# Nanobody variants against a HEAT repeat domain-containing protein

The target was a HEAT repeat domain-containing protein from Paenibacillaceae.

Target sequence: MEDWHNIIHDPNKDIYQKFDEQVDTFWRWSKTVKQEFEWETLYPNWELLNTIFNSLIDTTSYVDWDQRTINNLLFIIGRDNESELLIQKVAEYPKSILFLGKEGLSCSDADTKWQLAHYLTHAKSLQPETEEIILKYFEDQNEYVRRRALLALGILKSKYAEQCALESWRTGMKYQKLAALEVLNQMSSPHYLSLV

Starting nanobody, numbered sequentially along the chain: QVQLQESGGGLVQPGSSLRLSCAASGFFFRRYGMHWVRQAPGKGPEWVSSILGRSEITNYATSVKGRFSISRDNPSKTLYLQMNSLRPEDSAVYYCARSDRPDDSDSDDEIAYRGQGTQVTVSS

Predicted complex (target, then binder):
Amino acid sequence: MEDWHNIIHDPNKDIYQKFDEQVDTFWRWSKTVKQEFEWETLYPNWELLNTIFNSLIDTTSYVDWDQRTINNLLFIIGRDNESELLIQKVAEYPKSILFLGKEGLSCSDADTKWQLAHYLTHAKSLQPETEEIILKYFEDQNEYVRRRALLALGILKSKYAEQCALESWRTGMKYQKLAALEVLNQMSSPHYLSLV
Amino acid sequence: QVQLQESGGGLVQPGSSLRLSCAASGFFFRRYGMHWVRQAPGKGPEWVSSILGRSEITNYATSVKGRFSISRDNPSKTLYLQMNSLRPEDSAVYYCARSDRPDDSDSDDEIAYRGQGTQVTVSS
Repeated sequence: MEDWHNIIHDPNKDIYQKFDEQVDTFWRWSKTVKQEFEWETLYPNWELLNTIFNSLIDTTSYVDWDQRTINNLLFIIGRDNESELLIQKVAEYPKSILFLGKEGLSCSDADTKWQLAHYLTHAKSLQPETEEIILKYFEDQNEYVRRRALLALGILKSKYAEQCALESWRTGMKYQKLAALEVLNQMSSPHYLSLV
Repeated sequence: QVQLQESGGGLVQPGSSLRLSCAASGFFFRRYGMHWVRQAPGKGPEWVSSILGRSEITNYATSVKGRFSISRDNPSKTLYLQMNSLRPEDSAVYYCARSDRPDDSDSDDEIAYRGQGTQVTVSS
């Protein structure tokens, strides 16, 4: 194991360069392993990557992130699908999680999208824009992304939550129906009792 | 190897409460739906309650709804069943069980791996 202190505190690299190198290190490692269930948990340097990621989020503004940084953030958040620690750090900053929520709408990785749909609930202070973005995740082709978006509307007590829950119920899909019941219960909707 | 170990059963009077626990290991707990199933002597297994993994959506058999509460603690890989207002008909061996597939799949799951169970007896 390299001396992580020296990597973290290298005076010759800015935080963007450190972050880029840690994402590249993960990406190169990922090509050497069989990508079976939970394969990302085998990465030995998650702690170092997390430390540098957290420093990036704490010391930079989303308005200054270039497209390379945005792409790397979205990529590595999707790879952190088991712990969700990276996105939780972004969610400490409502404007930053809202910004990534918008950027993630065009992402092809469902693991990035369902995390964004959920953690947008940490940007409640930025309503109504926050729920407008969650509603776009509610339209995703992936069922789990739609499920997390619906649950997020319930957490926010959104005026759209009841109608979206009824739409999800009408799909007939098992997990959509279960999520619909959860949201209708959270909203104290009279529809909850009629469907149970 | 999937391992599930139930605990917390016992002999109690009607109207009492019990909390069952299930320690899980050998799989990525957070990804799987977890279930409580019970079996009384001379009867087939009866589904009691389920909770999904990351989303933690809950569902209950009609016979226990309002009295039982399922929960999970993903960091400690532990499943719980809080049983309130216990009745003699709740007497059974209670099994912790895991779904056969992750709950983020598009396919319906089936209840699979179960533990050895913990006995709950509700009697005057």

All structures and effects on binding described here were predicted by computation, and none was measured in a laboratory.

## Design 1: Phe28→Lys and Arg30→Lys

Given Phe28→Lys and Arg30→Lys in CDR1, the binder was predicted to bind the target better than the starting design. Phe28 had rested against target Glu38 and Thr41, whereas Lys28 contacted Glu38 and Glu82 and hydrogen-bonded to Glu38 through its backbone. Lys30 kept the arginine's salt bridge to target Glu84 and added packing against Glu82 and a hydrogen bond to its backbone. Flexible, positive side chains probably suited these acidic loops, although neither mutation was tested alone. Both were carried forward.

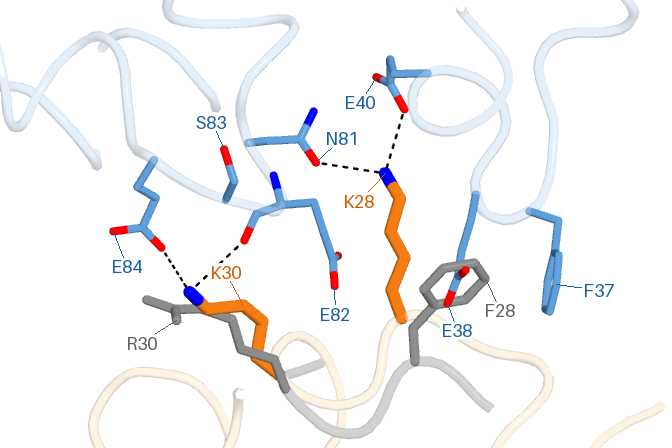
Phe28→Lys and Arg30→Lys near target Glu38, Glu82 and Glu84, with old side chains in gray, new ones in orange and target residues in blue. Here and below, any dashes link polar atoms that lie close in one sampled model; the description keeps to bonds found in a majority of the models.

## Design 2: Asp103→Glu and Asp104→Leu

Asp103→Glu and Asp104→Leu in CDR3, compared with the best design so far, produced much looser predicted binding. Asp103 had made a backbone hydrogen bond to target Arg147 and touched Tyr175, while Asp104 lay against target Tyr144. The variant could not be placed reliably on the target, leaving no new contacts to interpret, and it was dropped.

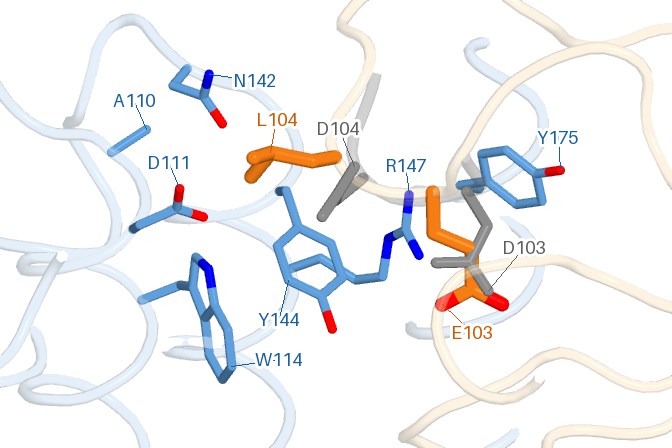
Asp103→Glu and Asp104→Leu with target Tyr144, Arg147 and Tyr175.

## Design 3: Lys30→Asn and Ser55→Leu

The combination of Lys30→Asn in CDR1 and Ser55→Leu in CDR2 seemed to hurt modelled binding severely and was not kept. Lys30 had engaged target Glu82 and Glu84, while Ser55 only grazed target Leu151. Losing a positive charge beside the glutamates may have contributed, but the modelled complex was too uncertain to show this.

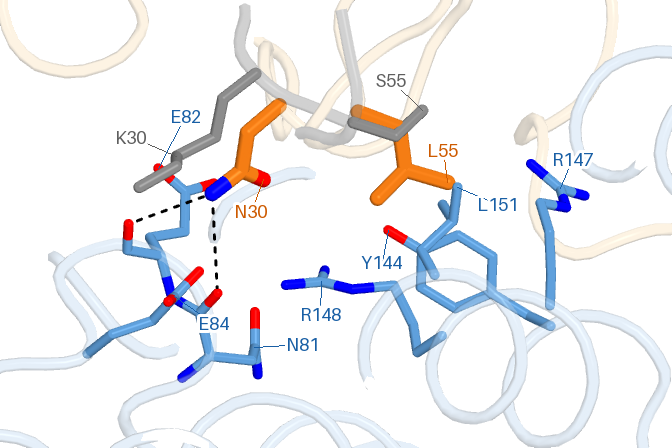
Lys30→Asn and Ser55→Leu with target Glu82, Glu84 and Leu151.

## Design 4: Phe27→Arg and Asp104→Ser

For Phe27→Arg in CDR1 with Asp104→Ser in CDR3, the prediction was worse binding, and neither was retained. Phe27 had brushed target Glu38, but Arg27 found no consistent partner despite its complementary charge. Ser104 still lay against target Tyr144. Elsewhere, binder Asp103 lost contact with target Tyr175, and binder Arg54 gained a salt bridge to target Glu82. These shifts did not single out either mutation.

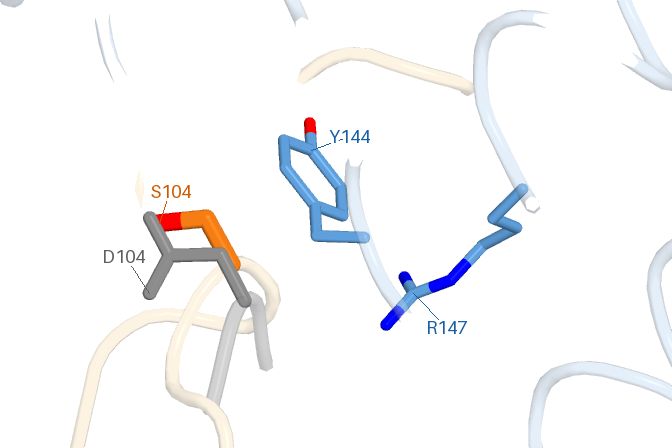
Asp104→Ser beside target Tyr144 and Arg147.

## Design 5: Lys30→Thr

For the binder carrying Lys30→Thr, computed association was disfavored relative to the best design so far, so lysine stayed. Threonine only skimmed target Asn81 and Glu82, losing the hydrogen bond to the Glu82 backbone and the salt bridge to Glu84. It probably lacked the reach and charge for this loop, and new salt bridges elsewhere did not compensate.

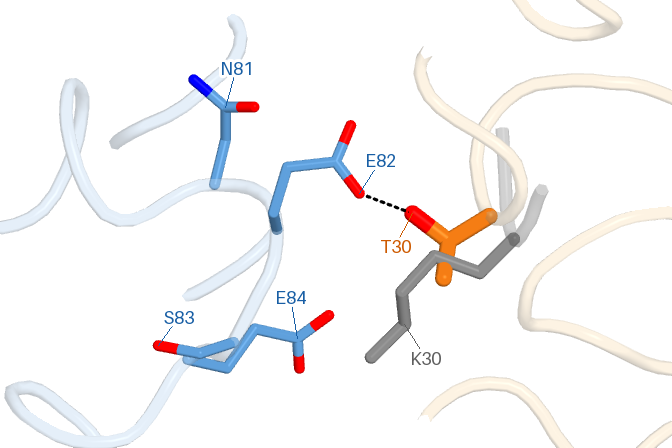
Lys30→Thr beside target Asn81, Glu82 and Glu84.

## Design 6: Gly33→Ala and Ile57→Leu

With Gly33→Ala in CDR1 and Ile57→Leu in CDR2, the binder was expected to bind far better. Ala33 lightly touched target Tyr175, where glycine had made no lasting contact. Leu57 occupied the same helical patch as isoleucine, formed by target Leu151, Leu178, Ala179 and Glu182. Binder Asp109 gained a backbone hydrogen bond to target Lys174 and contact with Tyr175, while binder Lys30 lost its bridge to target Glu84.

Alanine may have steadied the backbone, or leucine may have fitted the largely nonpolar patch more closely, but their contributions were not separated. Both entered the best design so far.

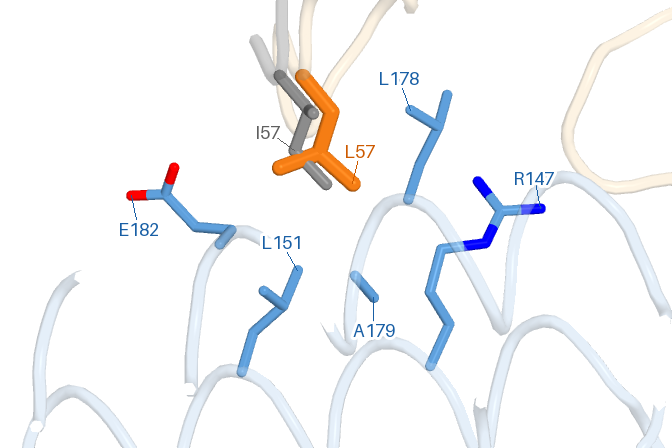
Ile57→Leu among target Leu151, Leu178, Ala179 and Glu182.

## Design 7: Leu52→Met

Leu52→Met in CDR2 produced looser predicted binding than the best design so far and was discarded. Methionine preserved the contact with target Tyr175 and reached Arg147, but binder Leu57 no longer met target Leu178. The longer, more flexible side chain may have disturbed the neighboring nonpolar fit.

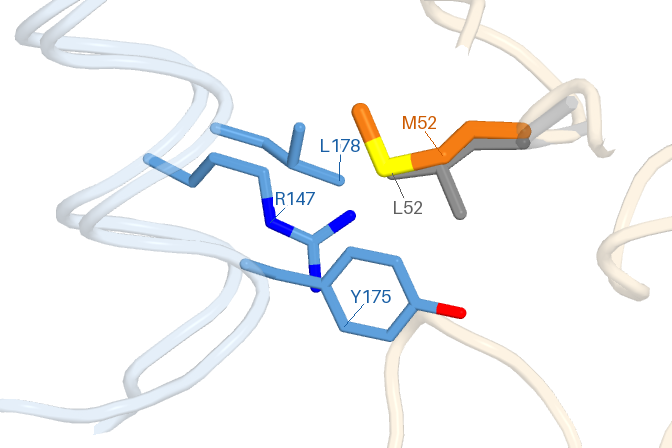
Leu52→Met with target Arg147, Tyr175 and Leu178.

## Design 8: Ser55→Tyr

The Ser55→Tyr mutation in CDR2 seemed to help modelled binding and was carried forward. Serine had scarcely reached target Arg147 and Leu151, whereas tyrosine packed against Arg148 and Leu151. Its ring probably covered helical surface that the small serine had left open.

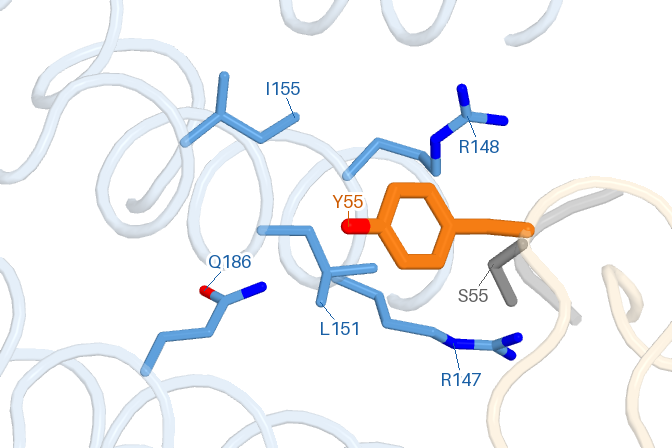
Ser55→Tyr with target Arg147, Arg148 and Leu151.

## Design 9: Leu52→Ile and Leu57→Asp

The result for Leu52→Ile with Leu57→Asp was much worse predicted binding, and both leucines stayed. Ile52 touched target Tyr175 but not Leu178, which Leu52 had also reached. Asp57 gave up the packing against target Leu151, Leu178 and Ala179 and brought a negative charge near Glu182. Lost nonpolar contact and repulsion were plausible causes, although Asp57 was not tested alone.

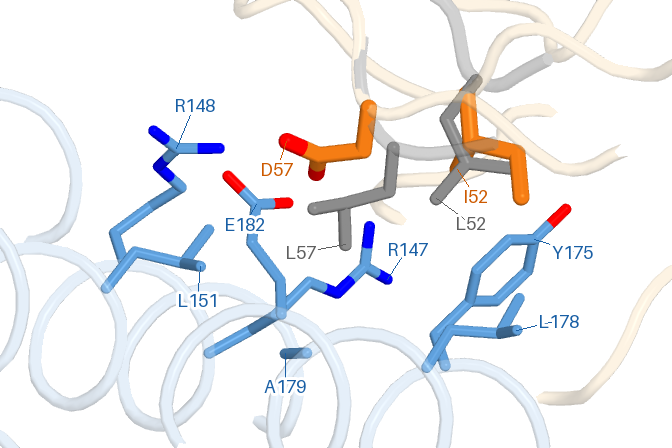
Leu52→Ile and Leu57→Asp with target Leu151, Tyr175, Leu178 and Glu182.

## Design 10: Asp106→Tyr and Asp109→Trp

For the binder carrying Asp106→Tyr and Asp109→Trp in CDR3, modelled association was strongly disfavored, and the pair was dropped. Tyr106 lost the aspartate's hydrogen bond to the backbone of target Glu143. Trp109 kept its backbone hydrogen bond to target Lys174 but lost the salt bridge to that lysine and the hydrogen bond to Tyr175. Aromatic bulk apparently could not replace these polar interactions.

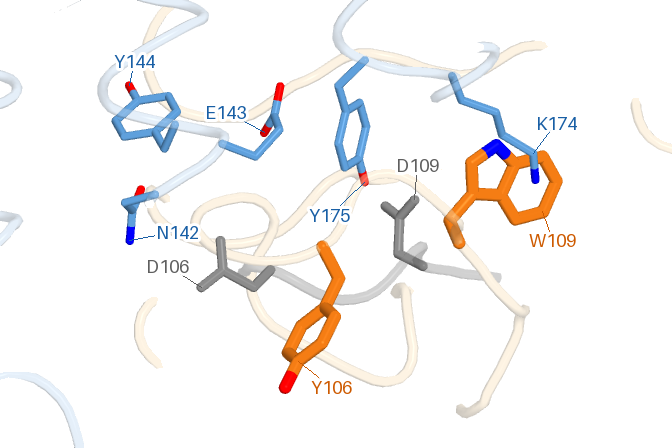
Asp106→Tyr and Asp109→Trp with target Glu143, Lys174 and Tyr175.

## Design 11: Leu52→Glu and Asp109→Tyr

Given Leu52→Glu and Asp109→Tyr, the binder was predicted to bind far worse, so neither was adopted. Glu52 formed salt bridges with target Arg147 and Arg148 but lost contact with Leu178. Tyr109 lay against target Lys174 and Tyr175 without the aspartate's salt bridge or side-chain hydrogen bond. The added charge pairs apparently did not offset these losses.

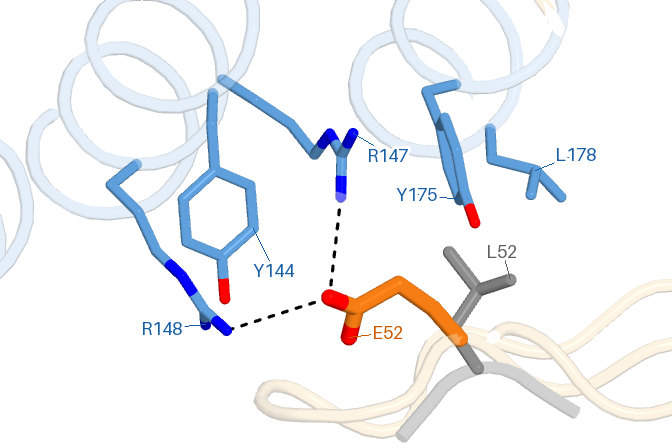
Leu52→Glu with target Arg147, Arg148, Tyr175 and Leu178.

## Design 12: Tyr55→Glu and Asn59→Tyr

Tyr55→Glu and Asn59→Tyr in CDR2 produced predicted binding roughly equivalent to that of the best design so far, which remained unchanged. Glu55 kept contact with target Leu151 and exchanged packing against Arg148 for a salt bridge to Arg147 and a hydrogen bond to Tyr144. Tyr59 rested on target Leu178, as asparagine had. The polar contacts may have balanced the loss of the ring at position 55.

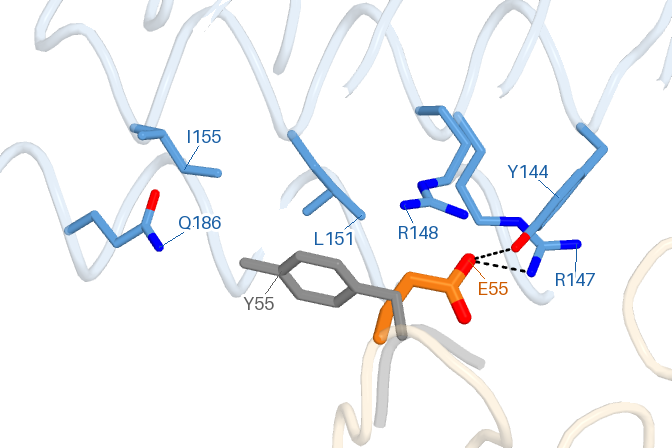
Tyr55→Glu with target Tyr144, Arg147, Arg148 and Leu151.

## Design 13: Tyr55→Asp

The Tyr55→Asp mutation seemed to make little difference to computed binding, and tyrosine was retained. Aspartate lost the packing against target Arg148 but paired with Arg147 and still contacted Leu151. This position therefore appeared to accept either aromatic packing or an acid matched to the nearby arginine.

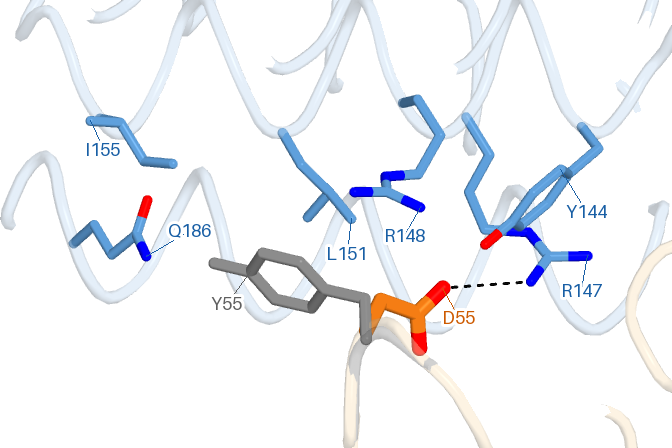
Tyr55→Asp with target Arg147, Arg148 and Leu151.

## Design 14: Asp109→Phe

For Asp109→Phe, the prediction was far worse binding, so aspartate stayed. Phenylalanine lay against target Lys174 and Tyr175 but made neither the salt bridge nor the hydrogen bonds. This single mutation suggested that the site needed polar pairing, consistent with the designs containing Trp109 and Tyr109.

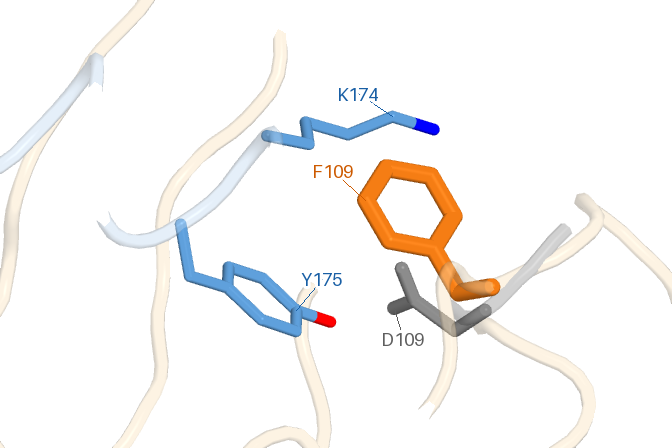
Asp109→Phe beside target Lys174 and Tyr175.

## Design 15: Lys30→His

For the binder carrying Lys30→His, predicted association was disfavored relative to the best design so far, and the mutation was dropped. Histidine still touched and hydrogen-bonded to target Glu82, but lysine's bond to the backbone was gone. As with threonine, a shorter and mostly neutral side chain probably suited the acidic loop less well. Binder Arg54 also lost its salt bridge to target Glu82, though that had happened without a net penalty in designs 12 and 13.

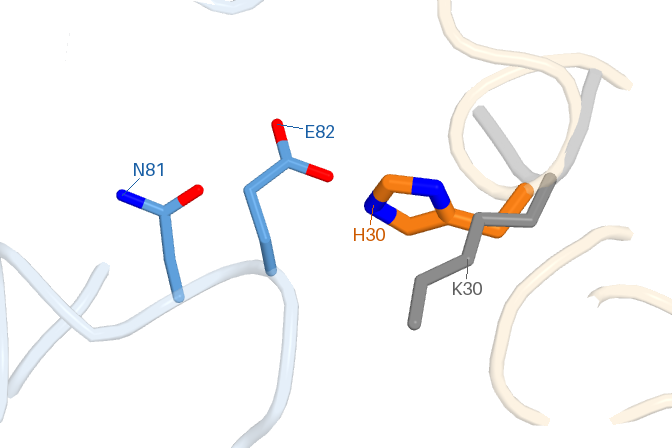
Lys30→His beside target Asn81 and Glu82.

## Design 16: Asp103→Pro

With Asp103→Pro in CDR3, the binder was expected to bind far worse, and aspartate was kept. Proline preserved contact with target Tyr175 but lost the backbone hydrogen bond to Arg147. Its ring restricts backbone geometry and may have prevented the loop from presenting its carbonyl to that arginine.

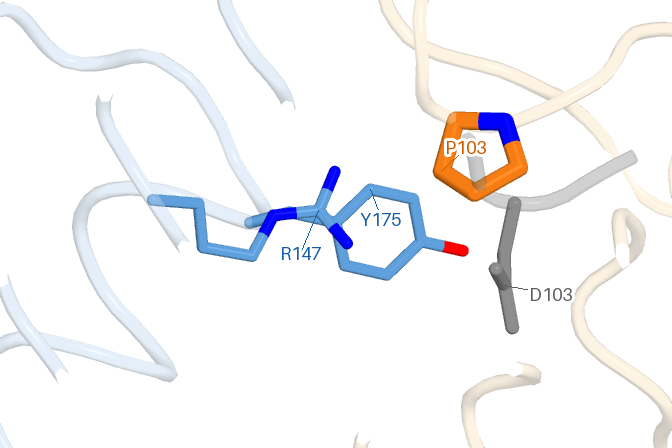
Asp103→Pro with target Arg147 and Tyr175.

## Design 17: Arg54→Tyr

Arg54→Tyr in CDR2 produced much looser predicted binding than the best design so far and was rejected. Arginine had hydrogen-bonded to the backbone of target Asn81, paired with Glu82 and lain against Trp114. No dependable binding geometry emerged with tyrosine, so the importance of arginine's length and charge could only be inferred.

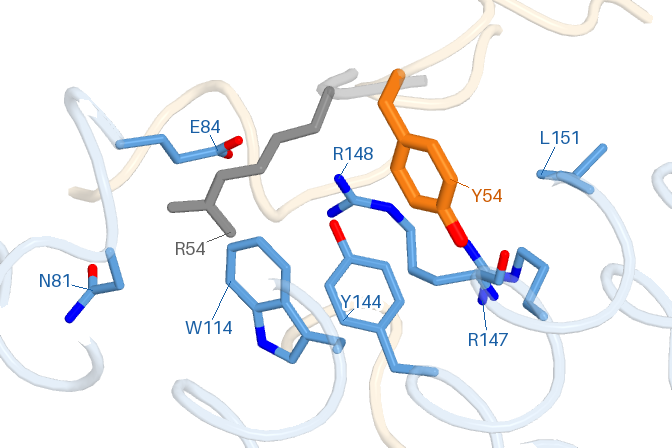
Arg54→Tyr with target Asn81, Glu84 and Trp114.

## Best design and target preferences

Design 8 was the best overall, with far better predicted binding than the start. It carried Phe28→Lys, Arg30→Lys, Gly33→Ala, Ser55→Tyr and Ile57→Leu.

Its sequence: QVQLQESGGGLVQPGSSLRLSCAASGFKFKRYAMHWVRQAPGKGPEWVSSILGRYELTNYATSVKGRFSISRDNPSKTLYLQMNSLRPEDSAVYYCARSDRPDDSDSDDEIAYRGQGTQVTVSS

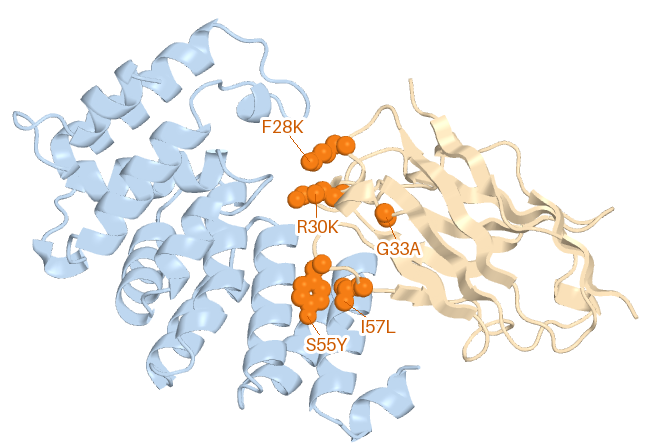
The whole final complex, with the target in pale blue, the binder in pale orange and side chains differing from the start as orange spheres.

At the target's acidic loops around Glu38 and Glu82, the predictions favored long, positive binder side chains: Lys30, Arg54 and, less certainly, Lys28. On the helical surface around target Leu151 and Leu178, they favored leucines at binder positions 52 and 57, although the benefit of Leu57 was seen only together with Ala33. Binder position 55 did about equally well with tyrosine or an acid. In CDR3, they favored Asp109 paired with target Lys174 and Tyr175, and a backbone at binder position 103 able to bond to target Arg147.

The predictions argued against aromatics at binder position 109, proline at 103, tyrosine at 54, methionine at 52 and shorter, neutral residues at 30. A paired mutation also suggested avoiding an acid at binder position 57, next to target Glu182.